Researcher: The target is a phosphopantetheine-binding protein from Bacillota, possibly a single domain of it.

Target sequence: MKMQRETIRQKVQEIAGKLFINTEPLEGAPDNFVHTYRMTSIDVLEFLLAIESEYEFEFEDDCLNENTLTDLNLLLNLIEAALKKRIVL

Starting minibinder: SPNRIRQIERFIKFAFKQSEFENYEEAVEFLRDLLAALERRRKEAKKEGDEEAYKLLTEVIKGVEEDLEIAEKLDEEEKRKKKGKGKKN

Folding the sequences together gives this model.
Amino acid sequence: MKMQRETIRQKVQEIAGKLFINTEPLEGAPDNFVHTYRMTSIDVLEFLLAIESEYEFEFEDDCLNENTLTDLNLLLNLIEAALKKRIVL
Amino acid sequence: SPNRIRQIERFIKFAFKQSEFENYEEAVEFLRDLLAALERRRKEAKKEGDEEAYKLLTEVIKGVEEDLEIAEKLDEEEKRKKKGKGKKN
Repeated sequence: MKMQRETIRQKVQEIAGKLFINTEPLEGAPDNFVHTYRMTSIDVLEFLLAIESEYEFEFEDDCLNENTLTDLNLLLNLIEAALKKRIVL
Repeated sequence: SPNRIRQIERFIKFAFKQSEFENYEEAVEFLRDLLAALERRRKEAKKEGDEEAYKLLTEVIKGVEEDLEIAEKLDEEEKRKKKGKGKKN
């Protein structure tokens, strides 16, 4: 649902802003969190795990790396897929 | 909290899985980042009264501090060798 995706996008951006509050965001690649926040490998894990905590799911092991954070559309797809599994009635 | 312990274990597992360094300076930078992240998690565990998480993090932090001390010594040795290469008899 498009409204749910926009809410997820805003929350993810909020999480990044809070985690990296002391980092001035770079311009030029708004869908690439690694570029925007000059993320180290530890920063990548902190952010991905913060998302896991927010939505109470775990990314697949091979997604716990920077490649998951260089394309916001990919990231949102992964979160939406995880949430669909949990909304089964 | 089981969920906090699981997230800590995932964080540690993937932090070390991603670590590859070209020199000891990079290892020192990684270990300092890792230590800061672990210390933040331990502070949160203490604030929330999660004694199991606090104990786990204390053990891991001790190990990382020992690794950092070694890496700092090796970084100093590596840099000293590079400065010494310019000397002539």

Modeller: All the structures and binding effects discussed here are computed, not measured.

Researcher: What happens with F14I and Q18M, both in the binder's first helix?

Modeller: Predicted affinity falls. F14 lies against the target's L45, D61 and L64, and the smaller isoleucine keeps only the leucines. Methionine at 18 reaches the target's S41 and L45, but gives up glutamine's hydrogen bond to the L64 backbone. A new salt bridge from the binder's K17 to the target's D61 apparently doesn't compensate. Either swap could be responsible, so the start remains the running best.

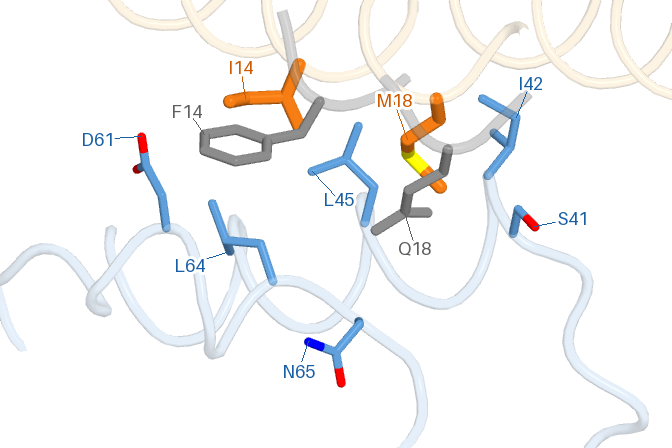
F14I and Q18M near the target's S41, L45, D61 and L64, with old side chains gray, new ones orange and target residues blue. These views use one predicted model apiece and draw its polar contacts as dashes; the text goes by what most predictions agree on, which may be fewer bonds.

Researcher: And E77I, in the binder's third helix?

Modeller: Predicted affinity is essentially unchanged. Neither glutamate nor isoleucine makes lasting contact with the target, which probably explains why trading a charge for a hydrocarbon matters so little here. The swap isn't kept.

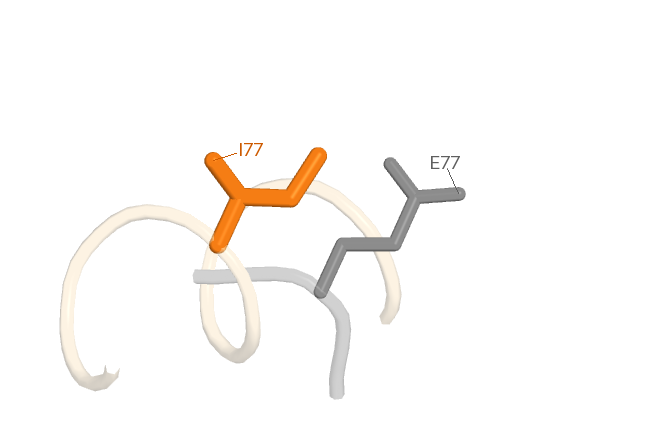
E77I, with no target residue near enough to be drawn.

Researcher: How about R6Y with F11V, in the first helix?

Modeller: That variant is expected to be a weaker binder. Tyrosine still rests against the target's E58 and hydrogen-bonds to it, but lacks the charge for arginine's salt bridge. F11 spreads over the target's I42, L45, E46 and L49, whereas the short valine only grazes L45 and L49. Both losses plausibly cost something, and neither swap is adopted.

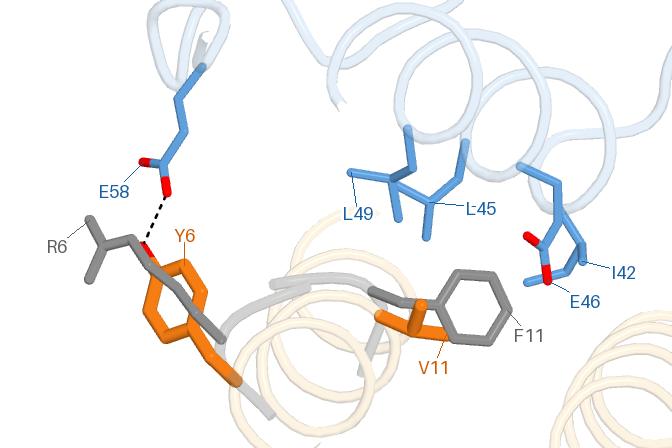
R6Y and F11V beside the target's I42, L45, E46, L49 and E58.

Researcher: What about A15L in the first helix and F30R in the second?

Modeller: Predicted affinity falls sharply, and the binder can't be placed reliably on the target, so there are no new contacts to read. Beforehand, A15 just brushes the target's I42 and L45, and F30 leans on I42. Leucine might crowd a tight spot, or arginine might put a charge against a nonpolar surface, but both are guesses.

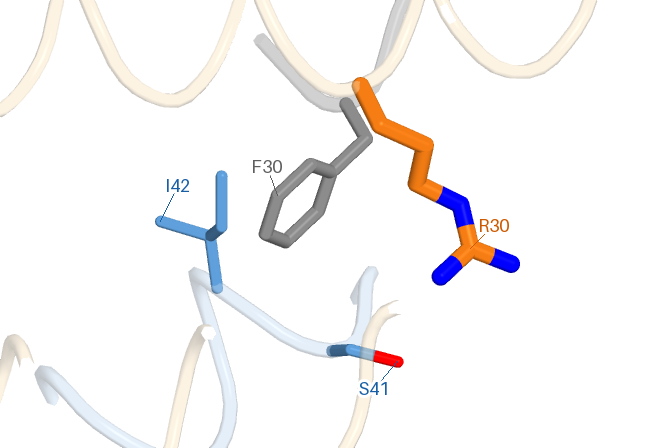
F30R near the target's S41 and I42.

Researcher: What does R10M do on its own, in the first helix?

Modeller: It is predicted to be severely damaging. R10 forms salt bridges with the target's E52, E58 and D61 and a hydrogen bond to the F59 backbone. Methionine replaces these with nonpolar contact to the target's L49 and L64. The binder's neighbouring residues shift too: R6 picks up E52, F14 moves from D61 and L64 toward S41 and I42, and Q18 loses its backbone bond. I infer that this acidic patch needs arginine's charge and hydrogen-bond donors.

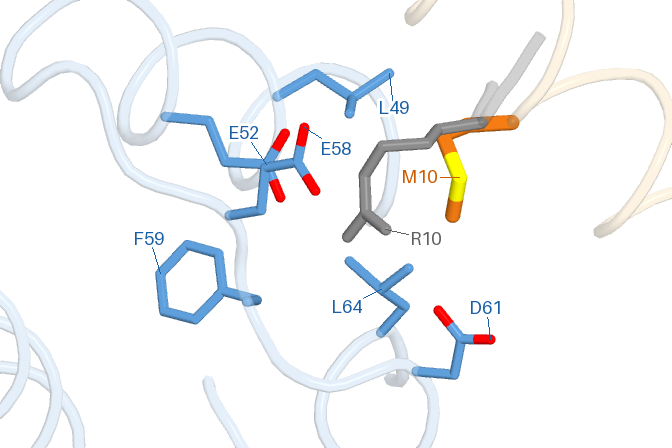
R10M among the target's L49, E52, E58, F59, D61 and L64.

Researcher: And F11Y, which adds only a hydroxyl?

Modeller: The variant is expected to be a much weaker binder. Tyrosine keeps the target's L45, E46 and L49 and even hydrogen-bonds to E46, but loses I42. In the binder's second helix, R40 loses its salt bridge to that same E46, and D33 loses its hydrogen bond to the target's T40. The hydroxyl may be competing for E46 and unsettling that helix, so a new hydrogen bond needn't be a net gain.

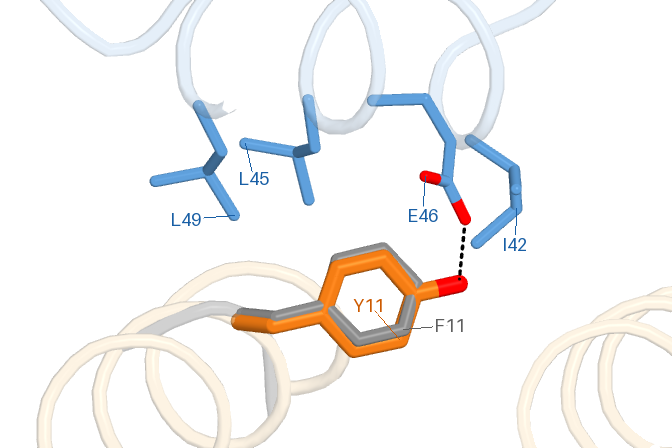
F11Y beside the target's I42, L45, E46 and L49.

Researcher: How does the binder fare with R10L?

Modeller: Predicted affinity drops steeply. Leucine touches only the target's L64, and arginine's whole polar network is gone. As with methionine, the binder's R6 pairs with the target's E52, and its Q18 lets go of the L64 backbone. Nonpolar contact seems a poor substitute for a positive charge here.

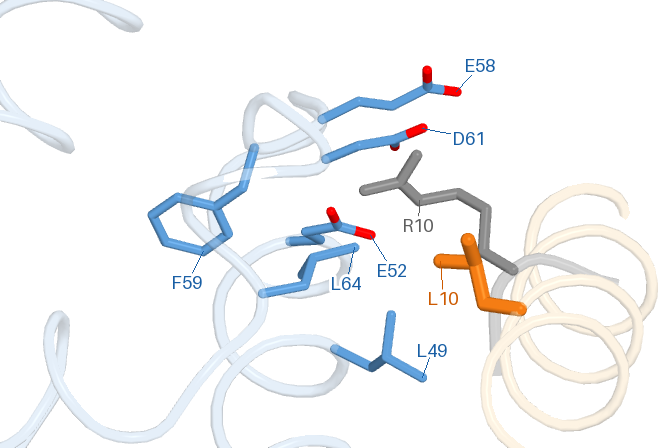
R10L among the target's L49, E52, E58, F59, D61 and L64.

Researcher: Suppose R10E is combined with F14R?

Modeller: Together they are expected to reduce affinity greatly. Glutamate at 10 holds on to nothing, and is probably repelled by the acidic patch. Arginine at 14 bridges to the target's E52 and lies along L45 and L49, giving up phenylalanine's contacts with D61 and L64. The binder's R40 gains a salt bridge to the target's D43, but the links from its R6 to E58 and its D33 to T40 break. Having an arginine one turn along the helix doesn't appear to replace R10.

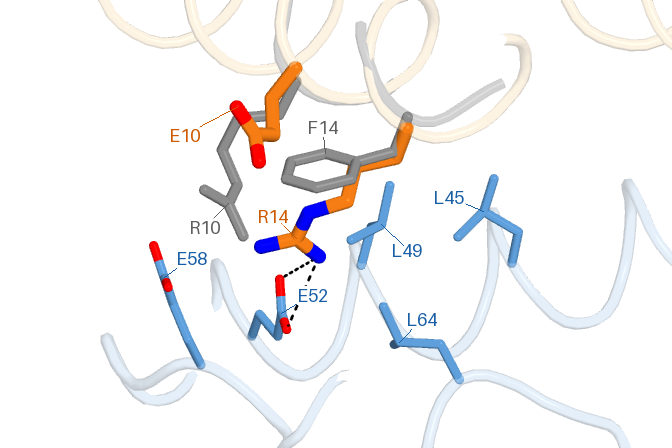
R10E and F14R near the target's L45, L49, E52, E58 and L64, with the old binder laid onto the new pose.

Researcher: What about K13S, also in the first helix?

Modeller: It is predicted to be tolerated, with no clear gain or loss. Serine gives up lysine's salt bridge to the target's D61, while the binder's A37 comes against the target's E46. That bridge seems dispensable, perhaps because water competes well for an exposed charge pair. The running best is still the start.

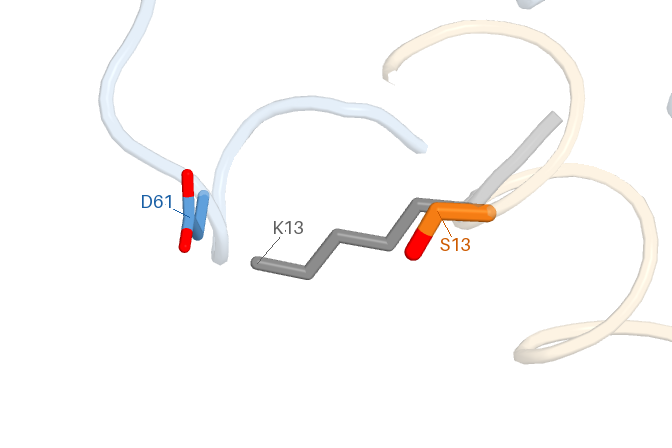
K13S beside the target's D61.

Researcher: And F11G?

Modeller: The swap is expected to reduce affinity. With no side chain, the binder's position 11 hardly reaches the target's L45 and L49 and leaves I42 and E46 altogether. The binder's D33 and R40 also lose their bonds to the target's T40 and E46. The likely cost is an uncovered hydrophobic patch, and glycine also tends to loosen a helix.

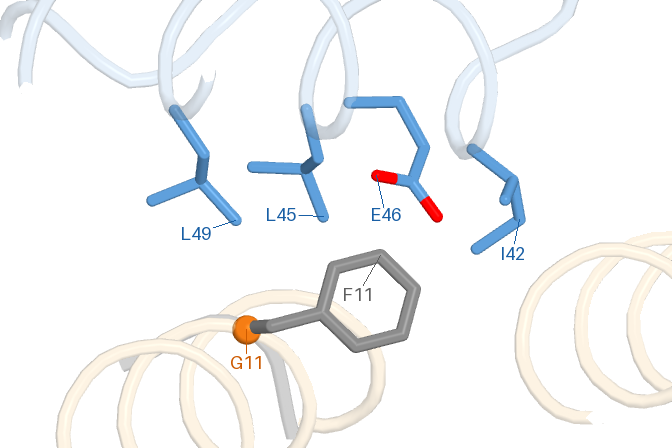
F11G beside the target's I42, L45, E46 and L49.

Researcher: What comes of N3K and R6K, at the beginning of the first helix?

Modeller: Predicted affinity rises, and this variant becomes the running best. The contacts don't really explain it. Position 3 has no persistent partner before or after, and K6 keeps the salt bridge to the target's E58 while losing arginine's snug fit against it. Extra positive charge near an acidic surface may help, but neither swap can be credited alone.

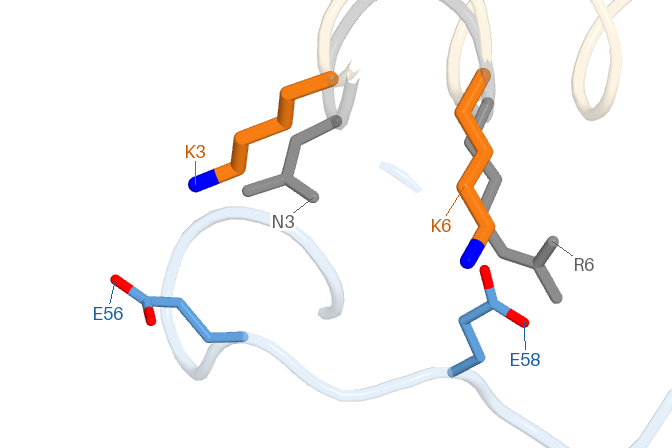
N3K and R6K near the target's E56 and E58.

Researcher: On that background, what do F14W and Q18N do?

Modeller: Predicted affinity stays about level. Tryptophan covers the target's L45, D61 and L64 as phenylalanine does, and asparagine preserves the amide's hydrogen bond to the L64 backbone. The binder's K13 loses its bridge to D61, which again seems to matter little. Both swaps conserve the chemistry, and neither is carried forward.

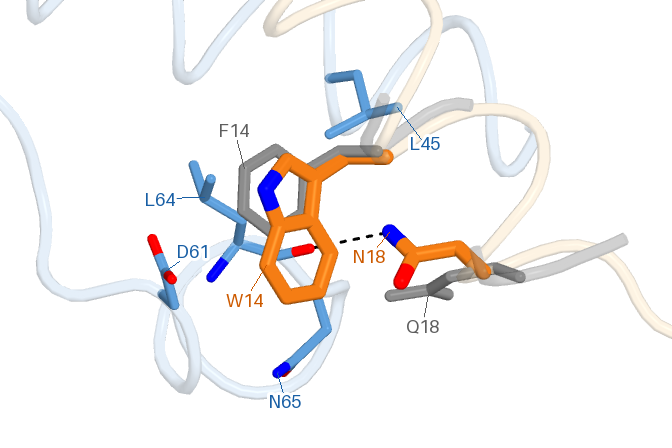
F14W and Q18N near the target's L45, D61, L64 and N65.

Researcher: And F11L?

Modeller: This is expected to enhance affinity, and it joins K3 and K6 in the running best. Leucine sits on the target's L45 and L49, without phenylalanine's reach to I42 and E46. Relative to the previous running best, the binder's Q7 gains a hydrogen bond to the L49 backbone, and its A37 settles against E46. My reading is that leucine covers the patch better than valine or glycine, yet leaves its neighbours more room than an aromatic ring does.

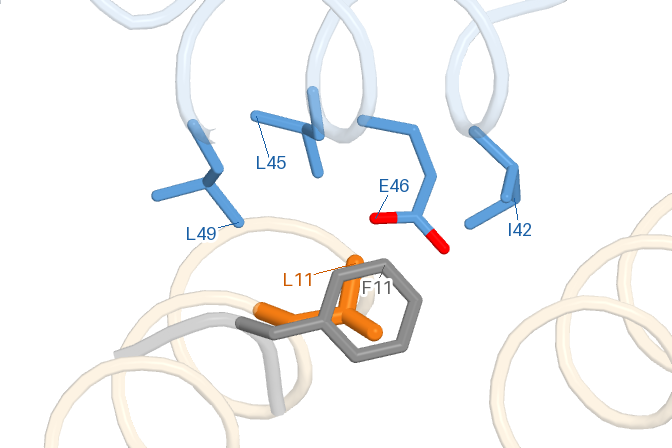
F11L beside the target's I42, L45, E46 and L49.

Researcher: What about Q7L in the first helix with F30S in the second?

Modeller: The pair is predicted to be highly damaging, and no trustworthy bound arrangement emerges. In the running best, Q7 touches the target's L49 and hydrogen-bonds to its backbone, while F30 rests on the target's I42. The swaps plausibly remove a support from each helix at once, though the new contacts can't be read.

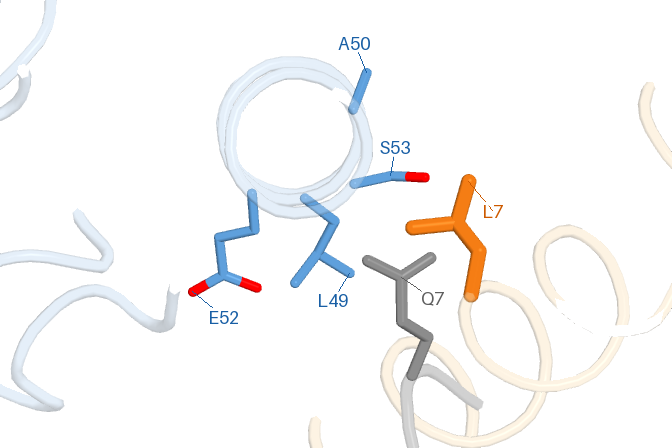
Q7L near the target's L49, A50, E52 and S53.

Researcher: What does Q7L do alone?

Modeller: Predicted affinity falls, though less than with the pair. Leucine's side chain can't hydrogen-bond to the target's L49 backbone, and it only skims that residue. The binder's D33 also loses its bond to the target's T40. Even beside a hydrophobic residue, a polar side chain can be the better fit if it finds a backbone partner.

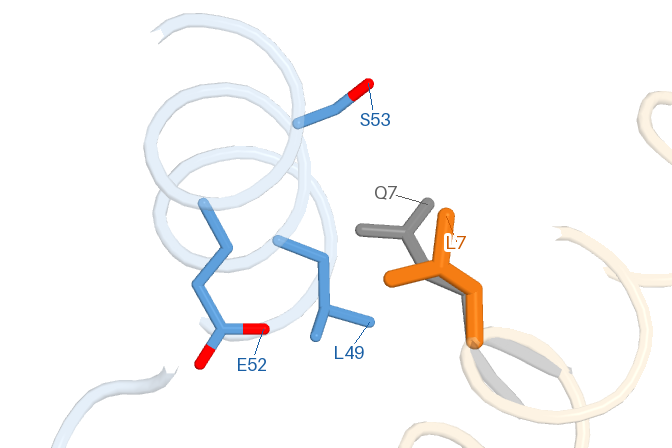
Q7L beside the target's L49, E52 and S53.

Researcher: And F30S alone?

Modeller: It is expected to give a weaker binder, again by less than the pair. Small, polar serine scarcely reaches the target's I42, which the ring had covered, so lost hydrophobic burial is the likely cause. Each swap thus carries its own predicted cost, and the running best keeps Q7 and F30.

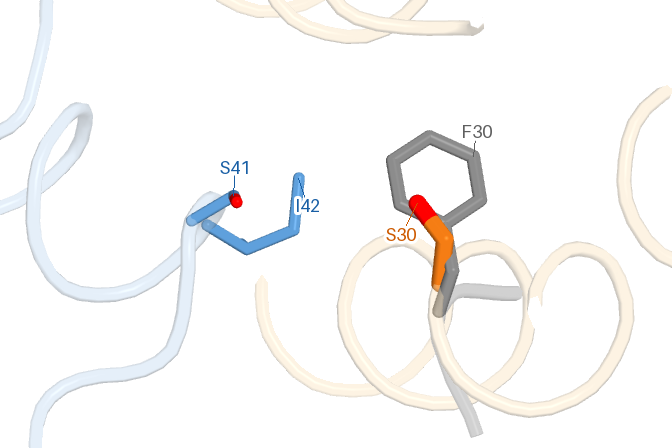
F30S beside the target's S41 and I42.

Researcher: How does Q7L fare alongside A27R, in the second helix?

Modeller: The combination is expected to reduce affinity. Leucine loses the backbone bond and makes only glancing contact with the target's L49 and S53, and the binder's D33 again parts from the target's T40. Neither alanine nor arginine at 27 engages the target, so the result resembles Q7L alone.

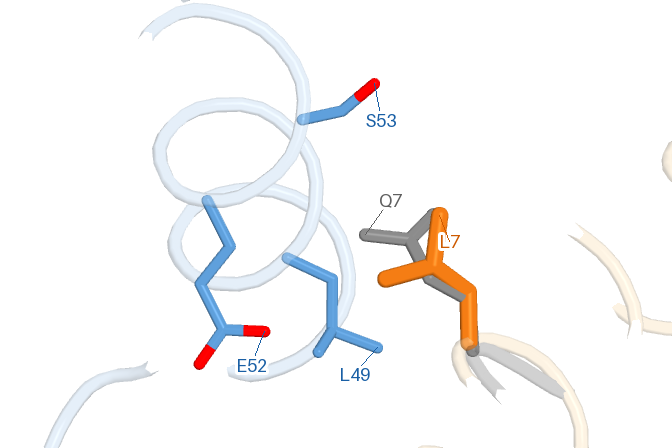
Q7L, from the variant with A27R, near the target's L49, E52 and S53.

Researcher: And Q7L with E20K, in a loop of the binder?

Modeller: Predicted affinity falls. Leucine does sit against the target's L49 here, but without the hydrogen bond, and position 20 has no stable partner with either charge. The binder's R10, K13 and D33 also lose their bonds to the target's F59 backbone, D61 and T40, respectively. Added positive charge doesn't appear to offset Q7L from this position.

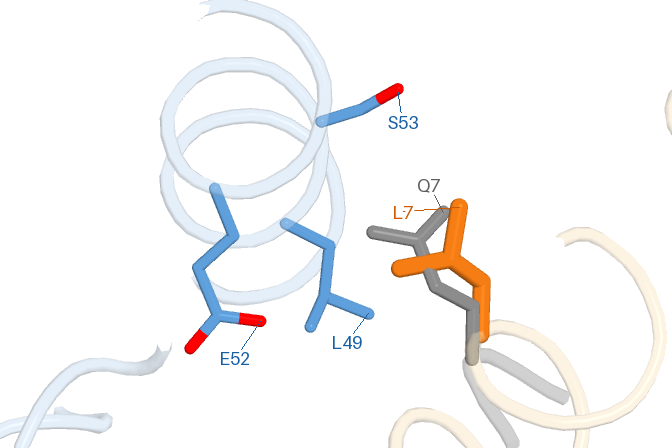
Q7L, from the variant with E20K, near the target's L49, E52 and S53.

Researcher: What about Q7L with I12V, both in the first helix?

Modeller: That variant is expected to be a far weaker binder. Leucine touches the target's L49 without bonding to its backbone, and the binder's D33 loses the target's T40. Position 12 has no regular contact with the target either way, so the contacts don't explain why the drop exceeds that of Q7L alone. Valine might support the binder's own fold less well, but no variant isolates it.

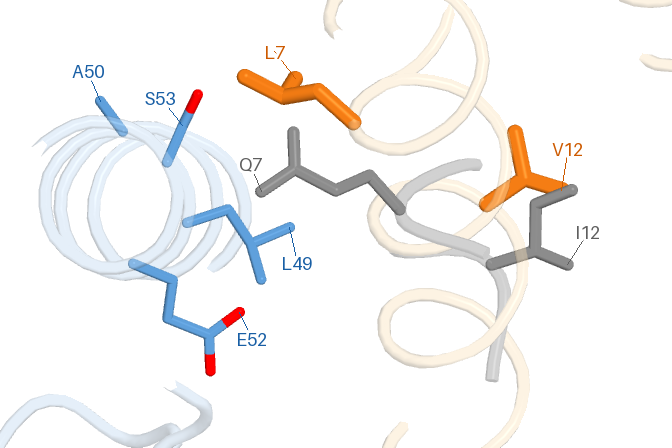
Q7L and I12V, with the target's L49, A50, E52 and S53.

Researcher: Which design comes out best overall?

Modeller: The one carrying N3K, R6K and F11L. It is expected to be a stronger binder than the start, and its interface is predicted with confidence.

Final sequence: SPKRIKQIERLIKFAFKQSEFENYEEAVEFLRDLLAALERRRKEAKKEGDEEAYKLLTEVIKGVEEDLEIAEKLDEEEKRKKKGKGKKN

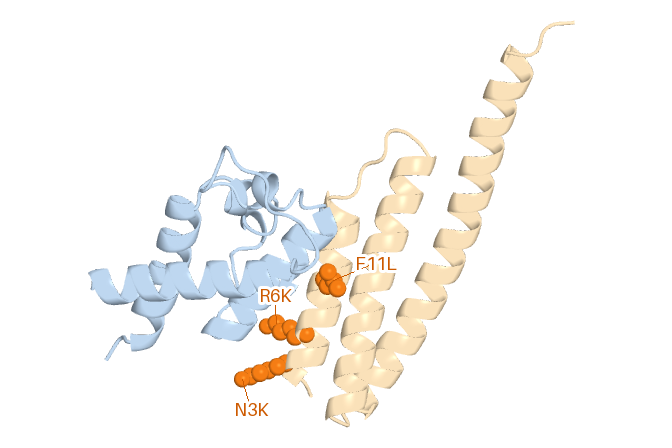
The whole final complex, with the target pale blue, the binder pale orange and the side chains that differ from the start as orange spheres.

Researcher: So what does this target want from a binder?

Modeller: The predictions favor positive charge facing its acidic patch, beside well-fitted nonpolar side chains over I42, L45, L49 and L64.

On the binder's first helix, that means arginine at 10, bridging to the target's E52 and E58 and bonding to the F59 backbone. Lysine at 6 also pairs with E58, and is favored in combination with lysine at 3. Glutamine at 7 supplies a hydrogen bond to the target's L49 backbone, and leucine is the best side chain tried at 11, over L45 and L49. An aromatic ring suits position 14, against the target's L45, D61 and L64, while the binder's K13 seems optional.

On the second helix, the predictions favor a large hydrophobic residue at 30 to cover the target's I42. The binder's D33 bonds to the target's T40, its L34 meets I42, and its A37, R40 and R41 gather around E46, although no variant tests those positions directly.

The predictions disfavor nonpolar replacements for the binder's R10, leucine in place of Q7, serine in place of F30, and either tyrosine or too small a residue at 11.